Researcher: The target is a bacterial GNAT family protein.

Target sequence: MLTLTPSTPQDLPHILAAEAADDTAPFILPWPREQHLAAMADPDCAHWAIRQADTGAWLGFVMLFGLNSPHRAIELRRIVCAQKGAGLGRAALQAVMAQAFGPLNAHRLWLDVKTNNARAYHLYRAVGFIEEGVLRDCLREGDGFASLRVMSLLERDPAAQPFRLSC

Starting minibinder: GDDDYEDITLFFIKEKNRIIAYLYFLEKDENLPSLYIINLDEKEFKEFLKEIKKLSPKEIVEYFKKYGKKYNLN

This is the structural model for those sequences.
Amino acid sequence: MLTLTPSTPQDLPHILAAEAADDTAPFILPWPREQHLAAMADPDCAHWAIRQADTGAWLGFVMLFGLNSPHRAIELRRIVCAQKGAGLGRAALQAVMAQAFGPLNAHRLWLDVKTNNARAYHLYRAVGFIEEGVLRDCLREGDGFASLRVMSLLERDPAAQPFRLSC
Amino acid sequence: GDDDYEDITLFFIKEKNRIIAYLYFLEKDENLPSLYIINLDEKEFKEFLKEIKKLSPKEIVEYFKKYGKKYNLN
């Protein structure tokens, strides 16, 4: 069972360590401390800690961008789980969907994921994200390039509809 | 029966003055998932966690159906 709560600067050691972890670092570009702090202070961004509900233990973090988009299109910029169980990732994504389609009033929640990140791709598909396409060789990585899948969920989609607030 | 619930997920959103418990699940043979919520204060949340850990997935769904609010658009 997890809780989402706003990140604080005291979470930074956990955030930086999780981005550097062997099972995370191949799939994301780590941010410096100052960039995370800027995101925590930005009203167009949400930076949330994932915590174990009964102990308060830090389990990961989430970042959303574009909270004030005139197009009501919110980006799930980053979701990092320190425990790589399917149950935690699914619950964290559904908690994000609840915030996005509820109080944040998103029409569209979207993300990109490296094409070599099969675990994340399958998880996004399982919670109802739909692939829109592949950005070919859009990232430089060492001596080569990486591609990104773009995926989205719309407020009218079956997986999102329960999270829309009435009135 | 009791195995009619698939992909049940329980999570919490902590706000300044309350915690919102969310139960998200898809009943077998249903096209749309269901969402139930329960609003809790800090005291109720601690007791809720103790009690919910003793419950099966079916009992959790029944608890939310009895004490929670359902949100749907149709």
């Amino acid at each position: 069972m997890l809780t989402l709560t706003p990140s604080t600067p005291q979470d930074l050691p956990h955030i930086l360590a999780a981005e550097a972890a062997d099972d995370t670092a191949p799939f994301i570009l780590p941010w410096p401390r100052e960039q995370h702090l800027a995101a925590m202070a930005d009203p167009d961004c949400a930076h949330w800690a994932i915590r174990q509900a009964d102990t308060g233990a830090w389990l990961g973090f989430v970042m959303l961008f574009g909270l004030n988009s005139p197009h009501r299109a919110i980006e799930l910029r980053r979701i990092v789980c320190a425990q790589k169980g399917a149950g935690l990732g699914r619950a964290a994504l559904q908690a994000v969907m609840a915030q996005a389609f509820g109080p944040l009033n998103a029409h569209r929640l979207w993300l990109d994921v490296k094409t070599n990140n099969a675990r994340a791709y399958h998880l996004y598909r399982a919670v109802g994200f739909i692939e829109e396409g592949v950005l070919r060789d859009c990232l430089r990585e060492g001596d080569g390039f990486a591609s990104l899948r773009v995926m989205s969920l719309l407020e009218r989609d079956p997986a999102a509809q329960p999270f829309r607030l009435s009135c | 029966g009791d195995d009619d619930y698939e992909d049940i997920t329980l999570f919490f959103i902590k706000e300044k003055n309350r915690i919102i418990a969310y139960l998200y699940f898809l009943e077998k043979d249903e096209n749309l998932p269901s969402l139930y919520i329960i609003n809790l204060d800090e005291k109720e949340f601690k007791e809720f966690l103790k009690e919910i850990k003793k419950l099966s997935p079916k009992e959790i769904v029944e608890y939310f159906k009895k004490y929670g609010k359902k949100y749907n658009l149709n």

Modeller: All structures and mutation effects here are computed predictions, not measurements.

Researcher: What does F12L/Y24F do? Binder Phe12 touches target Met1, Thr3 and Ala53 and pairs its backbone with Leu2 and Leu4, while binder Tyr24 meets target Gln94 and Phe163.

Modeller: It is predicted to destabilize the complex greatly, so the starting design remains the current lead. No reliable binding arrangement emerges, and the two mutations' effects cannot be separated.

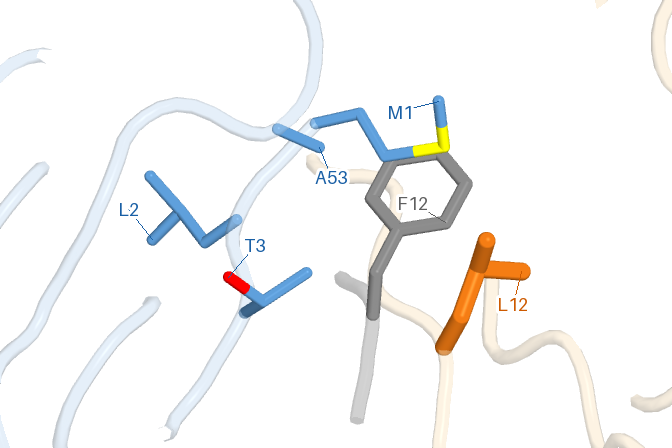
F12L, with the old side chain gray, the new one orange, and target Met1, Leu2, Thr3 and Ala53 blue. In every panel, a dashed line is a polar contact in that particular model; only those that persist from model to model count as bonds in the text.

Researcher: And F11M? Phe11, on the binder's first strand, lies against target Leu2 and helix residues Gln94, Ala95 and Ala98.

Modeller: Strong destabilization is predicted, and the binder's placement becomes uncertain. Flexible methionine probably cannot fill this patch as a broad, rigid ring does.

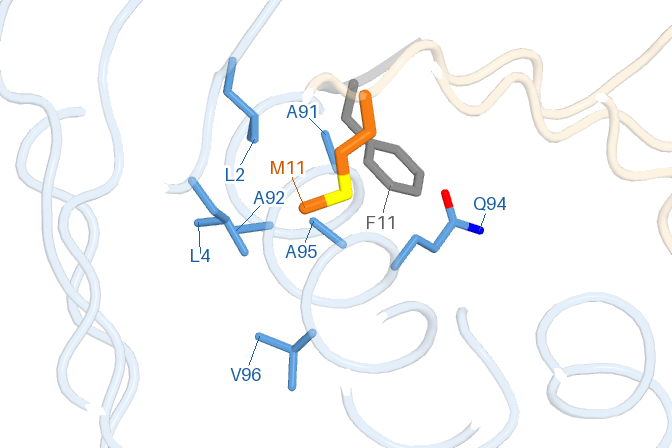
F11M laid onto the earlier pose, near target Leu2, Gln94 and Ala95.

Researcher: What about F12W, enlarging the ring beside target Met1, Thr3 and Ala53?

Modeller: This candidate is predicted to destabilize the complex severely. Its contacts cannot be trusted, but tryptophan may be too bulky where the strands pair.

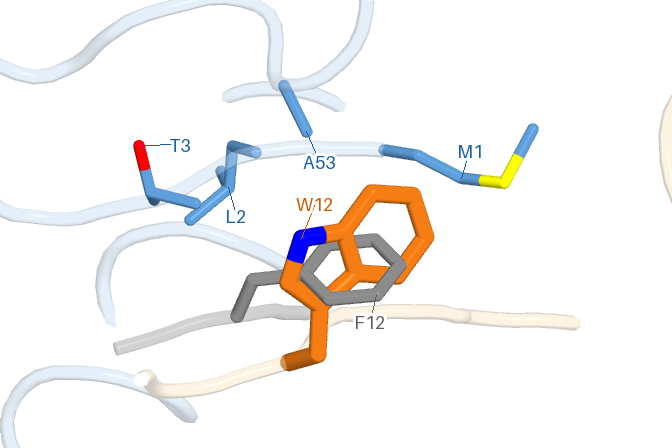
F12W beside target Met1, Leu2, Thr3 and Ala53.

Researcher: R18K changes a second-strand binder residue with no steady target contact. What happens?

Modeller: It is predicted to stabilize the complex and becomes the current lead. Lys18 also lacks steady contact, but binder Lys14 gains a backbone hydrogen bond to target Thr5, and binder Tyr71 meets target Phe163. The effect seems indirect, its cause unclear.

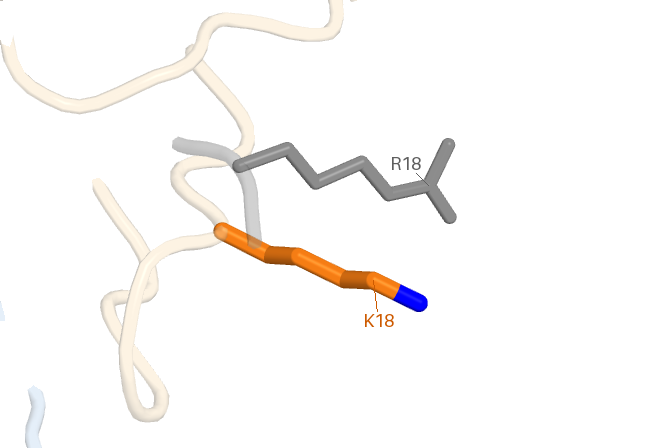
R18K, with no target residue close enough to draw.

Researcher: How does L35A fare? Leu35, on the binder's third strand, rests against target Pro162 and Phe163.

Modeller: The prediction is a more stable complex, so L35A joins R18K in the current lead. Alanine keeps both contacts, binder Phe11 and Tyr22 now reach target Phe163, and binder Tyr24 hydrogen-bonds to the backbone of target Ala159. A smaller side chain may let Phe163 settle among the binder's rings.

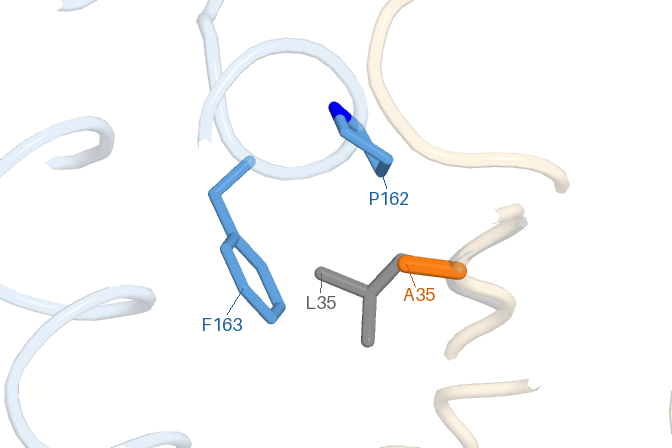
L35A against target Pro162 and Phe163.

Researcher: And I37S, on the same strand? Ile37 has no consistent contact with the target.

Modeller: It is predicted to destabilize the complex sharply. Serine makes no steady contact either, and the contacts gained with L35A disappear. Isoleucine may support the binder's sheet through hydrophobic packing that a small polar residue cannot supply.

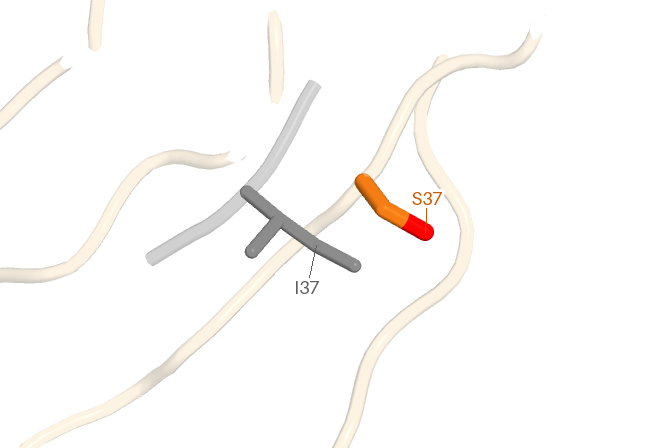
I37S, with no target residue near enough to show.

Researcher: What about F11D? Binder Phe11 now touches target Phe163 as well as Leu2 and the helix.

Modeller: A large loss of stability is predicted, with no dependable placement. Burying a charge in this mostly nonpolar patch is probably costly, as is losing the ring.

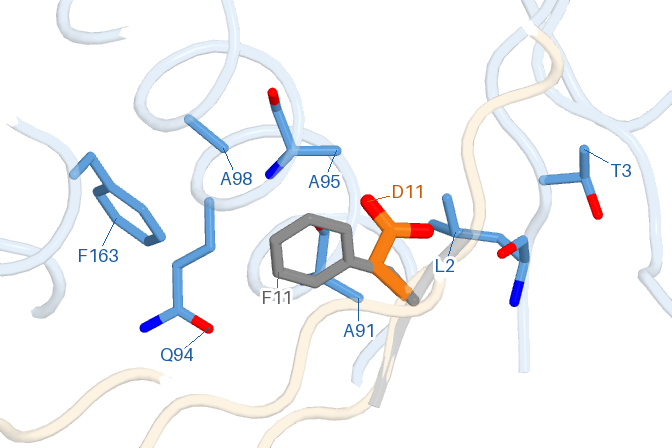
F11D laid onto the earlier pose, near target Leu2, Ala95, Ala98 and Phe163.

Researcher: F12I puts a branched side chain where the ring meets target Met1, Thr3 and Ala53. What follows?

Modeller: The complex is predicted to be much less stable. Ile12 keeps the backbone pairing and touches target Met1, Leu2 and Thr3, but not Ala53. Binder Tyr22 loses target Phe163, binder Tyr24 its hydrogen bond, and binder Lys53 target Met1. Phenylalanine's particular shape may help seat the whole binder.

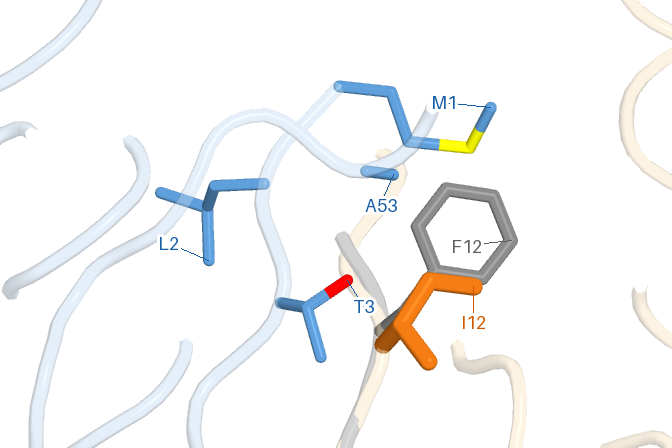
F12I near target Met1, Leu2, Thr3 and Ala53.

Researcher: And L10Q? Leu10, on the binder's first strand, contacts target Met1.

Modeller: That is predicted to destabilize the complex greatly. Gln10 still touches Met1, but binder Leu49 and Lys53 lose it, although Lys53 gains contact with target Asp54. A polar amide probably disrupts the nonpolar cluster around that methionine.

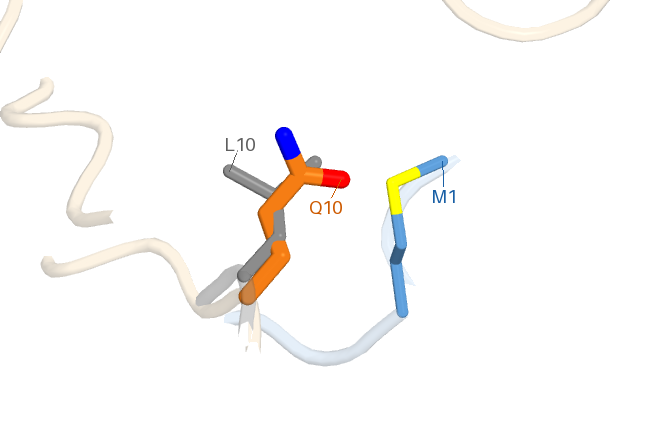
L10Q next to target Met1.

Researcher: What does K14R do? Binder Lys14 touches target Thr3, and its backbone hydrogen-bonds to Leu4 and Thr5.

Modeller: Predicted stability is essentially unchanged, so the current lead keeps lysine. Arginine leans on Thr5 instead of Thr3 and preserves the backbone bonds, which probably matter more here.

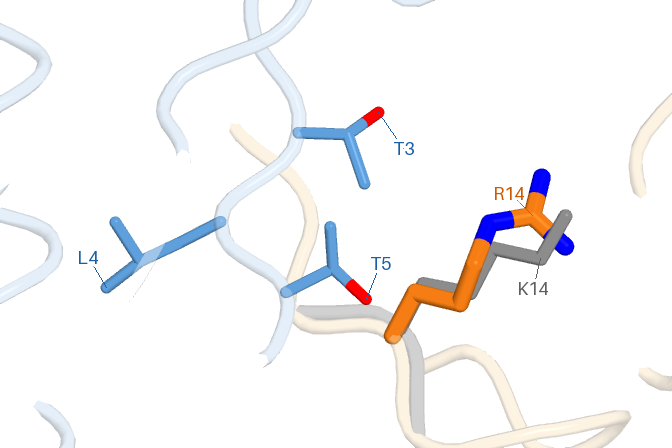
K14R alongside target Thr3, Leu4 and Thr5.

Researcher: How about F12Y/P33A? Binder Phe12 sits against target Met1, Thr3 and Ala53, and binder loop residue Pro33 against target Pro158 and Pro162.

Modeller: Together they are predicted to destabilize the complex severely, leaving its geometry unresolved. The added hydroxyl may fit poorly, or the loop may loosen without proline; neither is isolated.

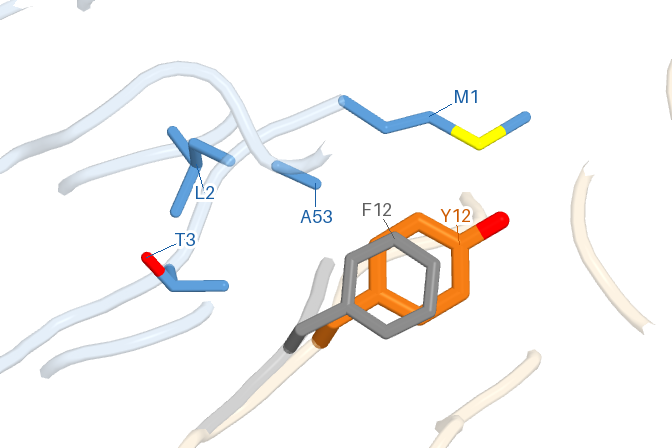
F12Y beside target Met1, Leu2, Thr3 and Ala53.

Researcher: And L32E/Y71L, both in binder loops? Leu32 grazes target Pro158, while Tyr71 lies against target Pro162, Phe163 and Leu165.

Modeller: This pair is predicted to stabilize the complex, and both enter the current lead. Glu32 rests against target Pro158 and Gln161, Leu71 only skims Pro162, Phe163 and Arg164, and binder Asn72 gains contact with target Arg164. Both loops may fit the target's tail better, though neither mutation can take the credit alone.

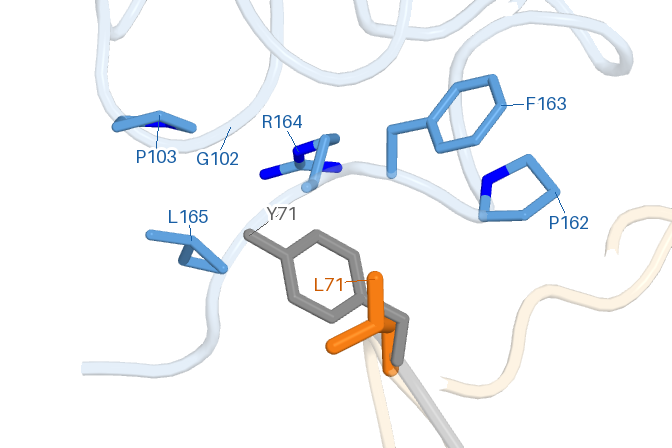
Y71L near target Pro162, Phe163, Arg164 and Leu165.

Researcher: What about Y24P/N31H? Binder Tyr24 contacts target Gln94, Pro162 and Phe163 and bonds to Ala159's backbone; binder loop residue Asn31 brushes target Pro158.

Modeller: Heavy destabilization is predicted, without a credible binding arrangement. Proline removes the ring and hydroxyl and may distort the second strand, though N31H could contribute.

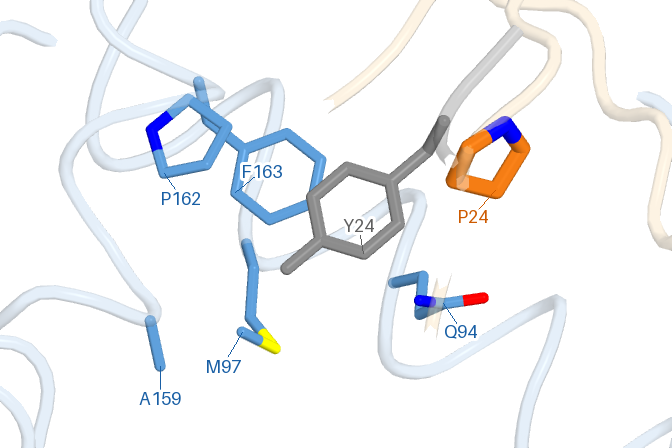
Y24P near target Gln94, Ala159, Pro162 and Phe163.

Researcher: E32D shortens the binder side chain touching target Pro158 and Gln161. Does that matter?

Modeller: The complex is predicted to be about as stable, and Glu32 stays. Aspartate only grazes Pro158, suggesting that glutamate's extra contacts contribute little.

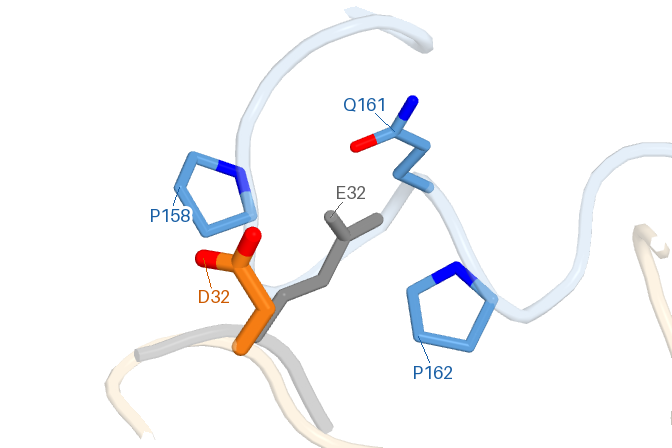
E32D near target Pro158, Gln161 and Pro162.

Researcher: And E15V? Glu15, on the binder's first strand, makes only faint contact with target Pro6.

Modeller: It is predicted to destabilize the complex greatly, and the binder cannot be placed reliably. So slight a contact does not explain this.

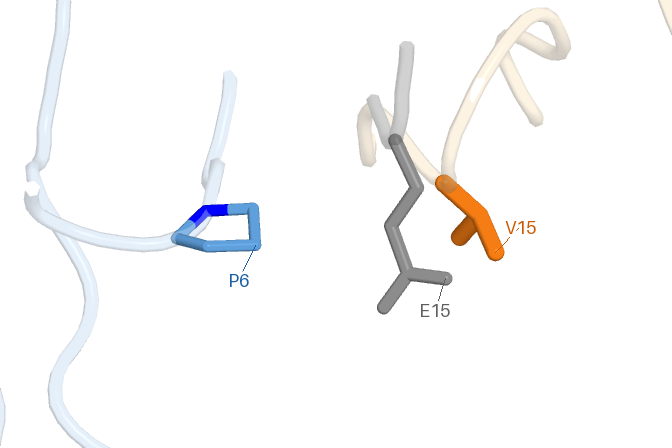
E15V laid onto the earlier pose, beside target Pro6.

Researcher: What does A35G/L71F do? Binder Ala35 sits against target Pro162 and Phe163, while binder Leu71 skims those and Arg164.

Modeller: The prediction is a far less stable complex with uncertain contacts. Glycine may weaken the strand and remove useful packing, or phenylalanine may crowd the target's tail.

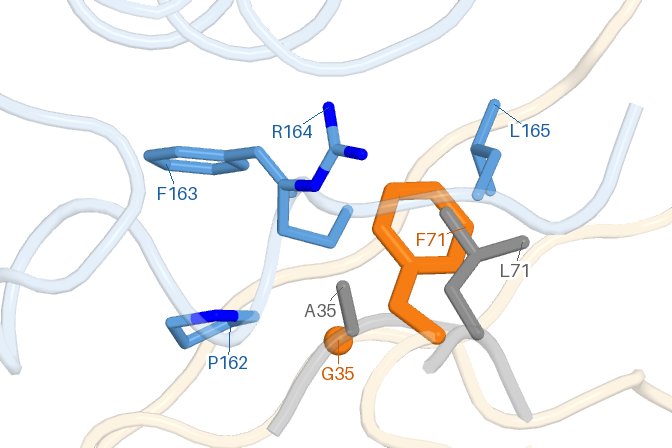
A35G/L71F near target Pro162, Phe163, Arg164 and Leu165.

Researcher: And Y24F/K53E? Binder Tyr24 bonds to target Ala159 amid Gln94, Pro162 and Phe163. Lys53, on the binder's helix, touches target Met1 and forms a salt bridge with Asp54.

Modeller: This candidate is predicted to destabilize the complex strongly, and no trustworthy arrangement emerges. Phenylalanine lacks the hydrogen-bonding hydroxyl, and glutamate could repel Asp54; either or both may be responsible.

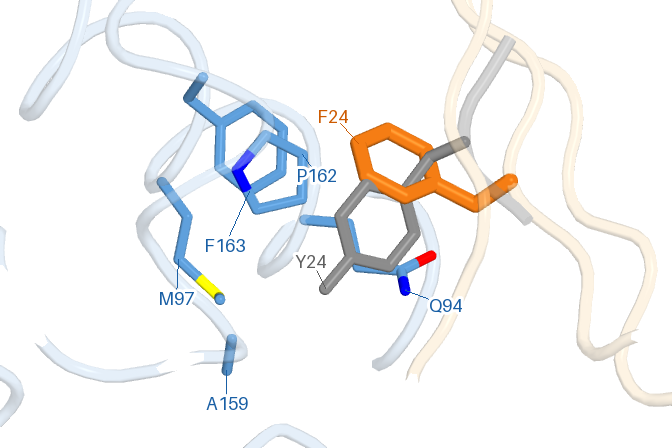
Y24F near target Gln94, Ala159, Pro162 and Phe163.

Researcher: Which design is best overall?

Modeller: The one carrying R18K/L32E/L35A/Y71L, which is predicted to form a far more stable complex than the start, with a confidently modelled interface.

Final sequence: GDDDYEDITLFFIKEKNKIIAYLYFLEKDENEPSAYIINLDEKEFKEFLKEIKKLSPKEIVEYFKKYGKKLNLN

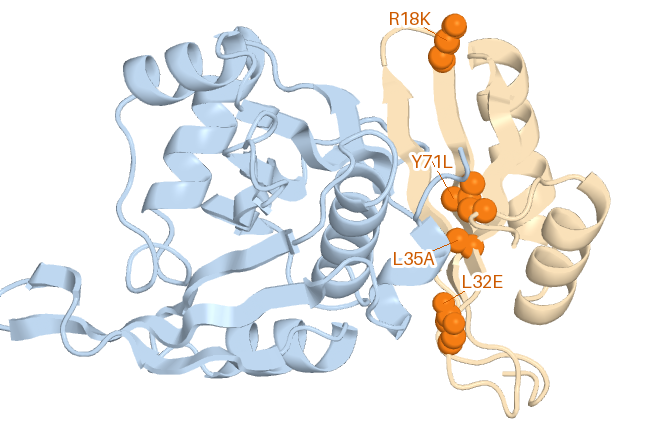
The final complex, with the target pale blue, the binder pale orange and side chains that differ from the start as orange spheres.

Researcher: What does this target want from a binder?

Modeller: The predictions favor a strand that pairs with target Leu2 and Leu4 through the backbone of binder positions 12 and 14. Phenylalanine outperforms the alternatives tried at 11 and 12, while 14 accepts lysine or arginine. Target Met1 appears to want nonpolar neighbors, here binder Leu10, Phe12, Leu49 and Ile52. Salt bridges join binder Asp7 and Lys53 to target Arg90 and Asp54, respectively, though their individual value is unknown.

Around target Pro162 and Phe163, the predictions favor a small alanine at binder position 35, with the rings of Phe11, Tyr22 and Tyr24 close by. Glu32 and Leu71 are favored as a pair, with aspartate tolerated at 32. They argue against polar replacements at binder positions 10, 11 and 37, against reshaping Phe12 and, less certainly, against proline or glycine in the strands. Even residues with little target contact, such as binder Glu15 and Ile37, should not be assumed free to change.